# Redesigning a Small Protein Binder Against the Histidine Kinase CikA

The target is the circadian input-output histidine kinase CikA from a Chloroflexota bacterium, in a construct that may be only one domain of it. The binder is a single chain of 92 residues. Every structure and every change in binding described here was computed; none was measured.

Target sequence: MESRQMRWYWEELVLADIVQFAVDGTQALAIQKGLEISVDLGDDLPNLWNDRDRLVQVVTNLLSNSIKFTPDNGQVKIKAKAVATDGQPPNLEVCVSDTGIGIQPSDYEEIFKKFKQGGDTLADKPRGTGLGLPICREIVDHFGGKIWVESTPGKGSSFYFTVPVTDGPSVQAEGEEISIGPG

Starting binder sequence: MIYEIGASLSDIKAEKVEGVRSFMKEIDDVYVTGGFPIEEDEESSNVRISGITIFLDVESEEEAEEEARKVLAELLELDEDEFDMQIEVEEI

Predicted starting complex, target first:
């Protein structure tokens, strides 16, 4: 089981459109719980080269997880910013945070762990074990990003992932460079 | 009640889903996201679609399973005998 081919449709994307689509798709869930979803993206984010539907899937799964574990009348927030690291290509960092019940640190690895089909034993699953978090890790790993959580039980959770800002599916293979800068 | 359903479809003839991408749809009380990766079976020209998440506001877990099957068949323009489905259901 060493190799699986994931079909991937690369295109130029605007993060704001991805986030809006995911927010629209989870709005009914939020309304049922009286939750407020707010969006605070940077104004000057570079465009991305990625799969639109896979990014929508990641953001949607993070939003639904936050909605599931946030009590009525809480808040869910999406923020994003460009992150530059010396000697590294730039990244976009996306954060979905909530004012929910939080996650015990001992569960951080388990919430991203794949489950058996058929729900063999659900009684032993940690809280916050959503069906979509393992898929999010697989997607984010595929495009070279990172995904993680920061939480304090009783205070809420912040789910983070990064998206590399790149010119396409394989920069090394093509040897071509597309400048991604302001303006 | 709102249910989260994780789904995988298999034994789909590849020509039936040619050009299918990941999808996201919202229909009254139904929200579907995902659908990928598509994996080909070289022996039979069949494919799999995994990573599907559905959110349904229905009255029971049994109703959630029934509606998910109908929604996915309609979304992919398949008859129910043109795929197998494995699902996990969790009330939110």
């Amino acid at each position: 089981m060493e190799s699986r081919q994931m079909r991937w449709y690369w295109e130029e994307l605007v993060l704001a459109d991805i986030v809006q689509f995911a927010v629209d798709g989870t709005q009914a869930l939020a309304i049922q719980k009286g939750l407020e979803i707010s969006v605070d993206l940077g104004d000057d984010l570079p465009n991305l080269w990625n799969d639109r539907d896979r990014l929508v899937q990641v953001v949607t799964n993070l939003l639904s997880n936050s909605i599931k574990f946030t009590p009525d009348n809480g808040q869910v927030k999406i923020k994003a910013k460009a992150v530059a690291t010396d000697g590294q290509p730039p990244n976009l960092e996306v954060c979905v945070s909530d004012t929910g019940i939080g996650i015990q640190p001992s569960d951080y690895e388990e919430i991203f762990k794949k489950f058996k089909q058929g729900g063999d034993t659900l009684a032993d699953k940690p809280r916050g074990t959503g069906l979509g978090l393992p898929i999010c890790r697989e997607i984010v790993d595929h495009f070279g990003g990172k995904i993680w959580v920061e939480s304090t039980p009783g205070k809420g959770s912040s789910f983070y992932f990064t998206v590399p800002v790149t010119d396409g599916p394989s920069v090394q293979a093509e040897g071509e460079e597309i400048s991604i800068g302001p303006g | 009640m709102i249910y989260e359903i994780g789904a995988s479809l298999s034994d789909i003839k590849a020509e039936k889903v040619e050009g299918v991408r990941s999808f996201m749809k919202e229909i009254d009380d139904v929200y579907v996201t995902g659908g990928f990766p598509i994996e080909e079976d070289e022996e039979s020209s069949n494919v799999r679609i995994s990573g599907i998440t559905i959110f349904l506001d229905v009255e029971s877990e049994e109703e959630a399973e029934e509606e998910a099957r109908k929604v996915l068949a309609e979304l992919l323009e398949l008859d129910e005998d043109e795929f197998d489905m494995q699902i996990e259901v969790e009330e939110i």

The starting binder was predicted to lie across target helices carrying F21, L29, D53, T60 and K68, and beside a loop carrying R4, M6, R7 and Y9. Three zones made up the modelled interface. At one edge, the binder's E4 and E90 formed salt bridges with the target's K68, while I2 and F55 rested on L29. In the middle, M24 covered F21 and T33 met T60. At the other edge, R21 paired with the acids E11 and D53, with R52 an unfavorable like charge close by, while E39 and E40 paired with R4 and R7. Each variant below was built on the best design so far, which at the outset was this starting binder.

Variant 1. The mutations were M24I and I87V. M24, on a strand, lay against the target's F21; I87, on another strand, had no steady target contact. Carrying M24I and I87V, the binder was predicted to attach to the target with equal firmness, so neither mutation was kept. I24 still covered F21 and also reached V56, while V87 touched nothing. Elsewhere, R21 lost its salt bridge with E11. The even result probably reflects the exchange of nonpolar side chains for others of similar character.

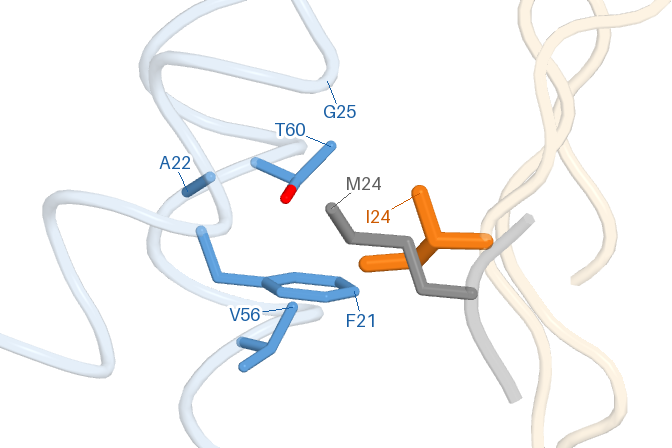
The M24I mutation in close-up, with the old side chain in gray, the new one in orange and target residues F21, A22, G25, V56 and T60 in blue. The close-ups each come from a single predicted structure, whose polar contacts are dashed; some don't hold up in repeat predictions, and the text doesn't count them.

Variant 2. The mutations were E4K, F23Y and F55E. E4 formed a salt bridge with K68 and touched L131, F23 only grazed D53, and F55 lay against L29 and S64. With E4K, F23Y and F55E applied to the binder, binding was predicted to go down sharply, and the best design so far stayed unchanged. The model gave no trustworthy placement for this variant, so its new contacts cannot be described. A likely reason is charge: E4K set a lysine opposite K68, and F55E put an acid beside the nonpolar L29. The three mutations were not separated.

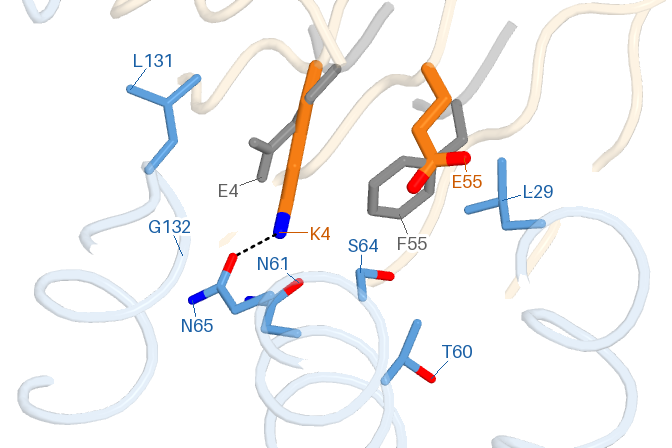
The E4K and F55E mutations in close-up, with target residues L29, T60, N61, S64, N65, L131 and G132.

Variant 3. The mutations were S22D and P37L. S22, in a loop, lay against D53, and P37, on a strand, lay against M6. Bearing the S22D and P37L substitutions, the binder was predicted to bind the target with unchanged strength, and neither was carried forward. D22 lost its steady contact, as might be expected of an acid placed near the acidic D53, while L37 moved onto R7. The salt bridges from R21 to E11 and from E40 to R7 also disappeared. With two mutations made together, opposing effects could be hidden.

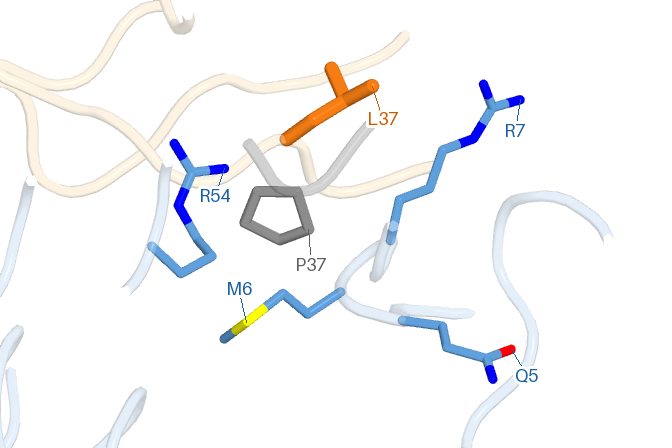
The P37L mutation in close-up, with target residues Q5, M6, R7 and R54.

Variant 4. The mutations were I38E, D84E and I87V. I38, on a strand, brushed Q5 and R7; D84 and I87 had no steady target contact. Carrying I38E, D84E and I87V, the binder was predicted to attach to the target more firmly, and all three became part of the best design so far. None of the new side chains made a steady contact. Instead the binder shifted: M24 and F36 met D53 and Y31 met F21, while R21 lost its salt bridge with D53, E40 its pairing with R7, and D57 its hydrogen bond to Q32. An acid at position 38 may suit the nearby arginines better than a greasy side chain did, but the three effects cannot be separated.

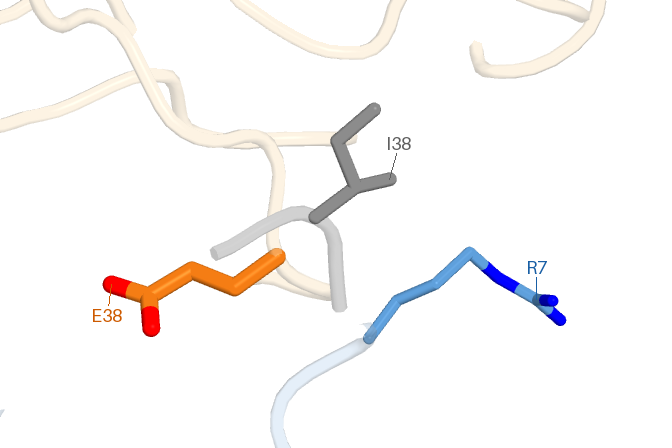
The I38E mutation in close-up, with target residue R7.

Variant 5. The single mutation was R21Y. By now R21, in a loop, simply lay against Y9. With R21Y applied to the binder, binding was predicted to go up, and Y21 was carried forward. The tyrosine touched R7, Y9, D51 and D53, and its side chain hydrogen-bonded to D51 and to the backbone of R7 and Y9. The binder also shifted, giving I2 a backbone hydrogen bond to Q32 and E4 a hydrogen bond to S64. Tyrosine probably suits this mixed surface because it offers both an aromatic ring and a polar hydroxyl.

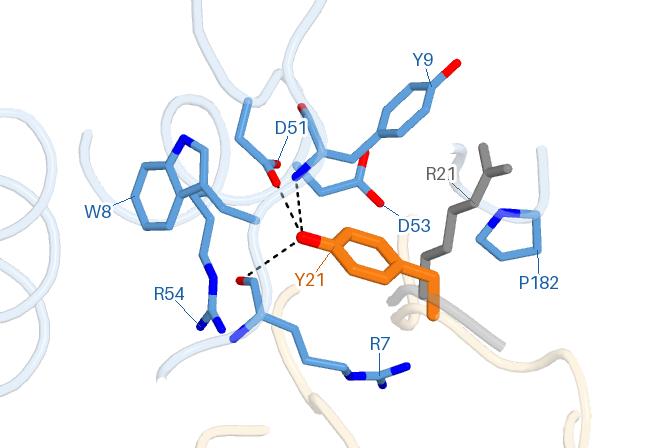
The R21Y mutation in close-up, with target residues R7, W8, Y9, D51, D53, R54 and P182.

Variant 6. The single mutation was Y31F. Y31, on a strand, lay against F21, G25 and T60 and hydrogen-bonded to T60. Bearing the Y31F substitution, the binder was predicted to bind the target less strongly, and Y31 was retained. F31 kept F21 and G25 but lost T60. F36 gained I139, yet E4 lost its hydrogen bond to S64. Because phenylalanine differs from tyrosine only in lacking the hydroxyl, the missing hydrogen bond to T60 is a likely contributor.

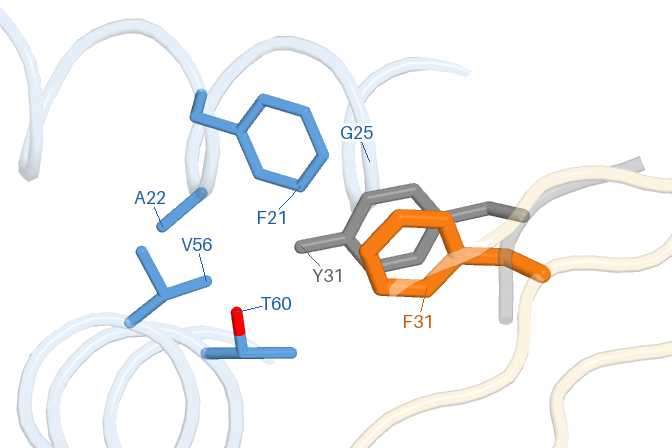
The Y31F mutation in close-up, with target residues F21, A22, G25, V56 and T60.

Variant 7. The mutations were Y21G, Y31V and E42Q. Y21 held R7, Y9, D51 and D53, Y31 held F21, G25 and T60, and E42 touched nothing steadily. Carrying Y21G, Y31V and E42Q, the binder was predicted to attach to the target much less firmly, and none was kept. G21 made no steady contact, V31 only grazed G25, and Q42 remained idle. New backbone hydrogen bonds from G34 to Q57 and from G35 to R54 did not make up the difference. Replacing two tyrosines with small side chains probably cost too much contact, though their shares are unknown.

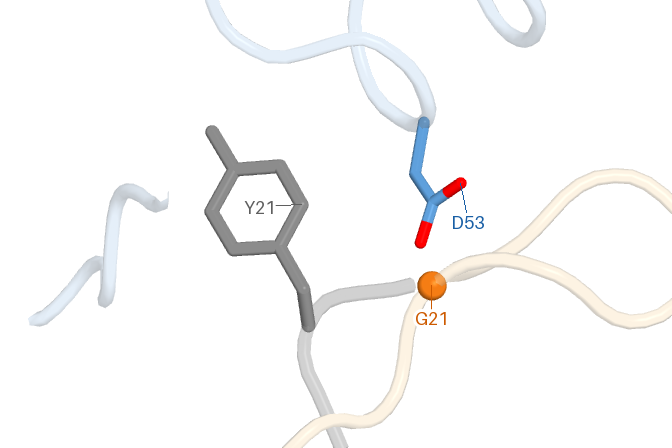
The Y21G mutation in close-up, with the old binder laid onto the new pose and target residue D53 shown.

Variant 8. The mutations were M24V and E40K. M24 now touched F21, R52, D53 and V56; E40, in a loop, had no steady target contact. With M24V and E40K applied to the binder, binding was predicted to go down sharply, and both were dropped. V24 kept F21, D53 and V56 but lost R52, and K40 touched nothing. I2 and E4 also lost their hydrogen bonds to Q32 and S64. The smaller valine may fill this spot less well, but E40K could have contributed too.

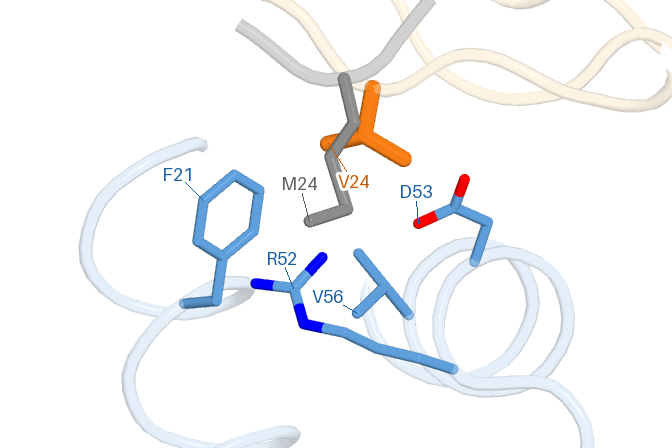
The M24V mutation in close-up, with target residues F21, R52, D53 and V56.

Variant 9. The single mutation was T33A. T33, on a strand, rested on T60. Bearing the T33A substitution, the binder was predicted to bind the target much less strongly, and T33 stayed. A33 scarcely reached T60. F36 gained I135 and I139, but hydrogen bonds made by I2, E4 and Y21 were lost. Alanine's smaller size probably explains the lost local contact, though the size of the drop suggests that the wider shift mattered as well.

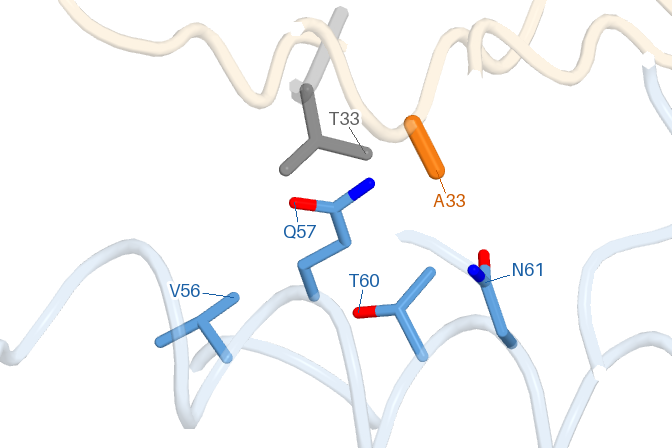
The T33A mutation in close-up, with target residues V56, Q57, T60 and N61.

Variant 10. The single mutation was E40K, at a loop position without steady target contact. Carrying E40K, the binder was predicted to attach to the target less firmly, and E40 was retained. K40 touched nothing either. E4 gained L131 and Y31 gained D24, while I2 and E4 lost hydrogen bonds to Q32 and S64. Direct contacts do not explain the result; a positive charge may simply be unwelcome in a loop that earlier paired with the target's R7.

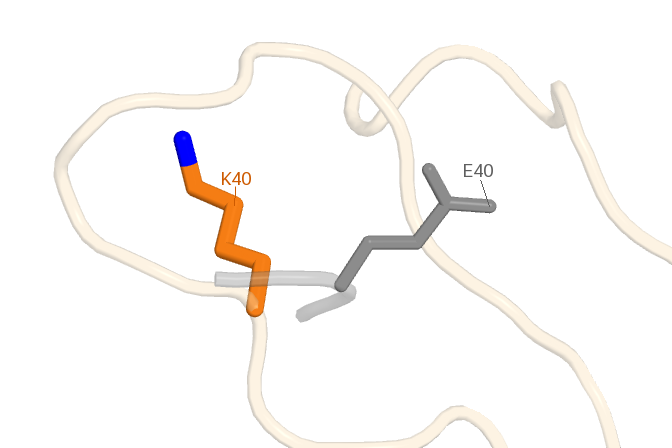
The E40K mutation in close-up, with the old binder laid onto the new pose and no target residue close enough to be drawn.

Variant 11. The single mutation was S22N. S22 touched D53 and hydrogen-bonded to it. With S22N applied to the binder, binding was predicted to go down sharply, and S22 was kept. N22 lay against D53 and R54 but no longer hydrogen-bonded to D53. Hydrogen bonds from I2 to Q32, E4 to S64 and Y21 to the backbone of R7 were lost too. The bulkier asparagine probably fits less well here.

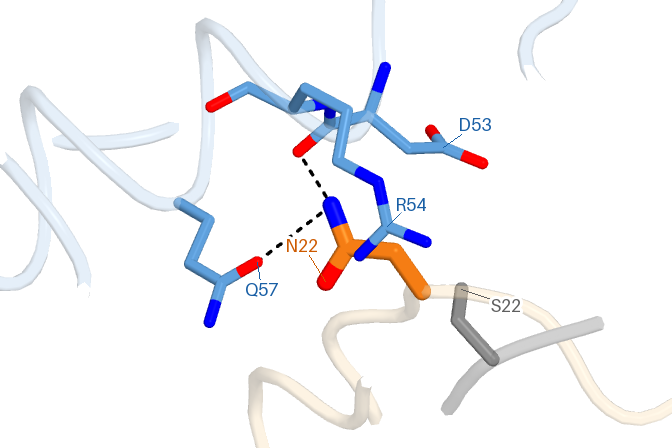
The S22N mutation in close-up, with target residues D53, R54 and Q57.

Variant 12. The single mutation was E90M. E90, on a strand, touched K68 and formed a salt bridge with it. Bearing the E90M substitution, the binder was predicted to bind the target much less strongly, and E90 stayed. M90 still touched K68 and added L122, but methionine carries no charge. Loss of the salt bridge is the likeliest reason.

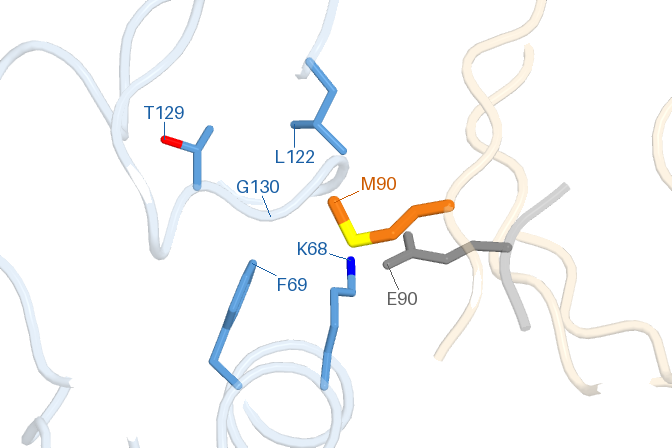
The E90M mutation in close-up, with target residues K68, F69, L122, T129 and G130.

Variant 13. The single mutation was E26N. E26, on a strand, sat against D24, an acid facing an acid. Carrying E26N, the binder was predicted to attach to the target more firmly, and N26 joined the best design so far. It made only light contact with F21, D24 and G25, while E4 gained L131. Relief of the repulsion between like charges probably mattered more than any new contact.

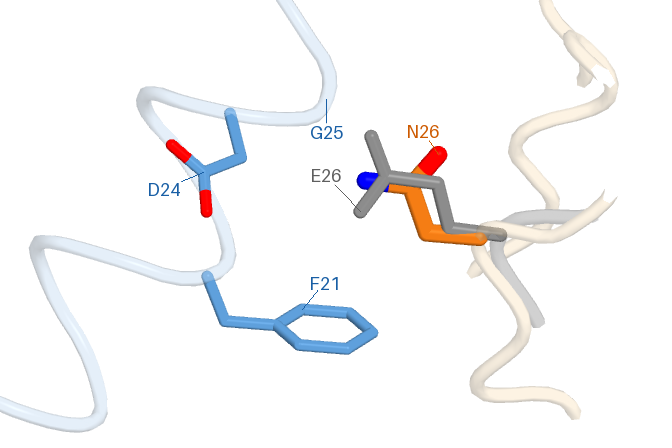
The E26N mutation in close-up, with target residues F21, D24 and G25.

Variant 14. The mutations were E40K and I92L. E40 had no steady contact; I92, near the chain's end, touched L29 and K68 and made a backbone hydrogen bond to Q32. With E40K and I92L applied to the binder, binding was predicted to stay flat, and neither was kept. K40 remained idle, and L92 held L29 and K68 without the hydrogen bond. E4 lost L131 and F55 lost S64. The similar size and greasiness of leucine fit its retained contacts, but the pair leaves each separate effect open.

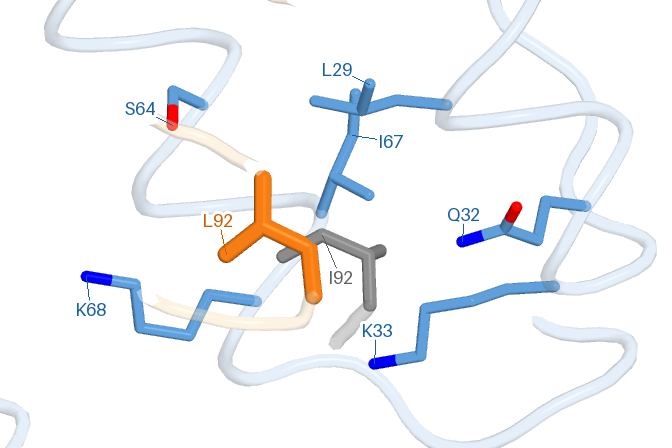
The I92L mutation in close-up, with target residues L29, Q32, K33, S64, I67 and K68.

Variant 15. The single mutation was F36L. F36, on a strand, lay against D53 and R54. Bearing the F36L substitution, the binder was predicted to bind the target much less strongly, and F36 was retained. L36 touched M6, R54 and I139, but I2 lost A28 and its hydrogen bond to Q32, and Y21 lost its bond to the backbone of R7. Leucine lacks the aromatic ring, a probable part of the cost.

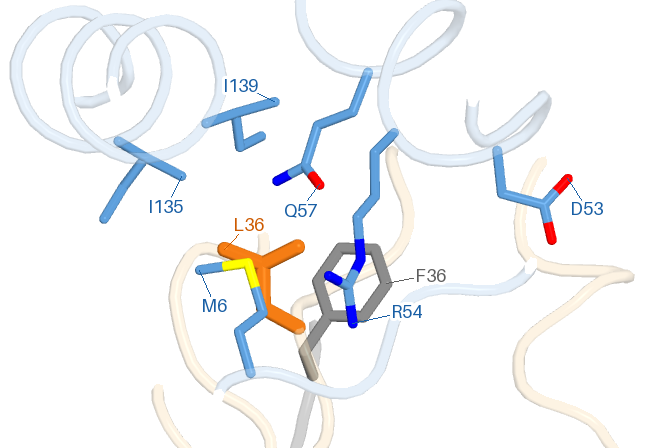
The F36L mutation in close-up, with target residues M6, D53, R54, Q57, I135 and I139.

Variant 16. The mutations were P37L and I92L. P37 grazed R7, while I92 touched L29 and K68 and made a backbone hydrogen bond to Q32. Carrying P37L and I92L, the binder was predicted to attach to the target more firmly, and both were carried forward. L37 still only grazed R7, and L92 kept L29 and K68 without the hydrogen bond. Nearby, F36 gained R4 and M6 but lost D53, and the backbone of G35 hydrogen-bonded to R54. Those gains may have helped, but the two mutations cannot be credited separately.

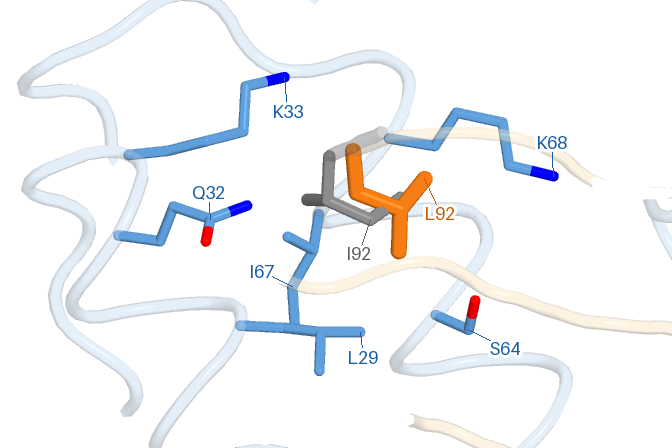
The I92L mutation in close-up, with target residues L29, Q32, K33, S64, I67 and K68.

The best design overall was therefore the one from variant 16, carrying R21Y, E26N, P37L, I38E, D84E, I87V and I92L. It was predicted to bind far more strongly than the starting binder, though whether it truly binds is unknown.

Final binder sequence: MIYEIGASLSDIKAEKVEGVYSFMKNIDDVYVTGGFLEEEDEESSNVRISGITIFLDVESEEEAEEEARKVLAELLELDEDEFEMQVEVEEL

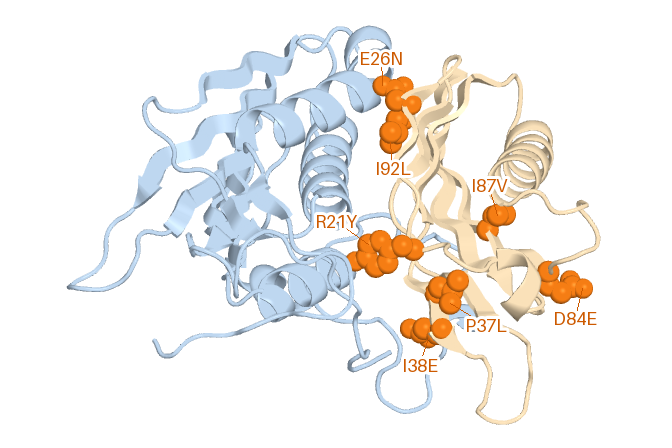
The whole final complex, with the target in pale blue, the binder in pale orange and the side chains that differ from the start as orange spheres.

What does this target want from a binder? The predictions favor an acid at position 90 to pair with K68, and E4 pairs with the same lysine, although its replacement was tried only alongside others. Tyrosine is favored at 21, where it meets R7, Y9, D51 and R54, and at 31, where its hydroxyl serves T60. Position 33 favors threonine over alanine, and 36 favors phenylalanine, set among M6, R54, I135 and I139. Position 24 favors a sizeable nonpolar side chain: isoleucine held level in the starting binder, while valine fell in a pair. Position 22 favors small serine over asparagine; aspartate was level, but only beside P37L.

Near D24, the predictions favor a neutral side chain over an acid. At 38 glutamate is promising, and in the final model it pairs with R4, though it arrived with two other mutations. Leucines at 37 and 92 are favored as a pair, with their separate worth unsettled. The things to avoid are like charges facing each other, the loss of aromatic rings or hydroxyls that meet the target, and, more tentatively, lysine at 40, which was unfavorable alone but level beside I92L in a later background.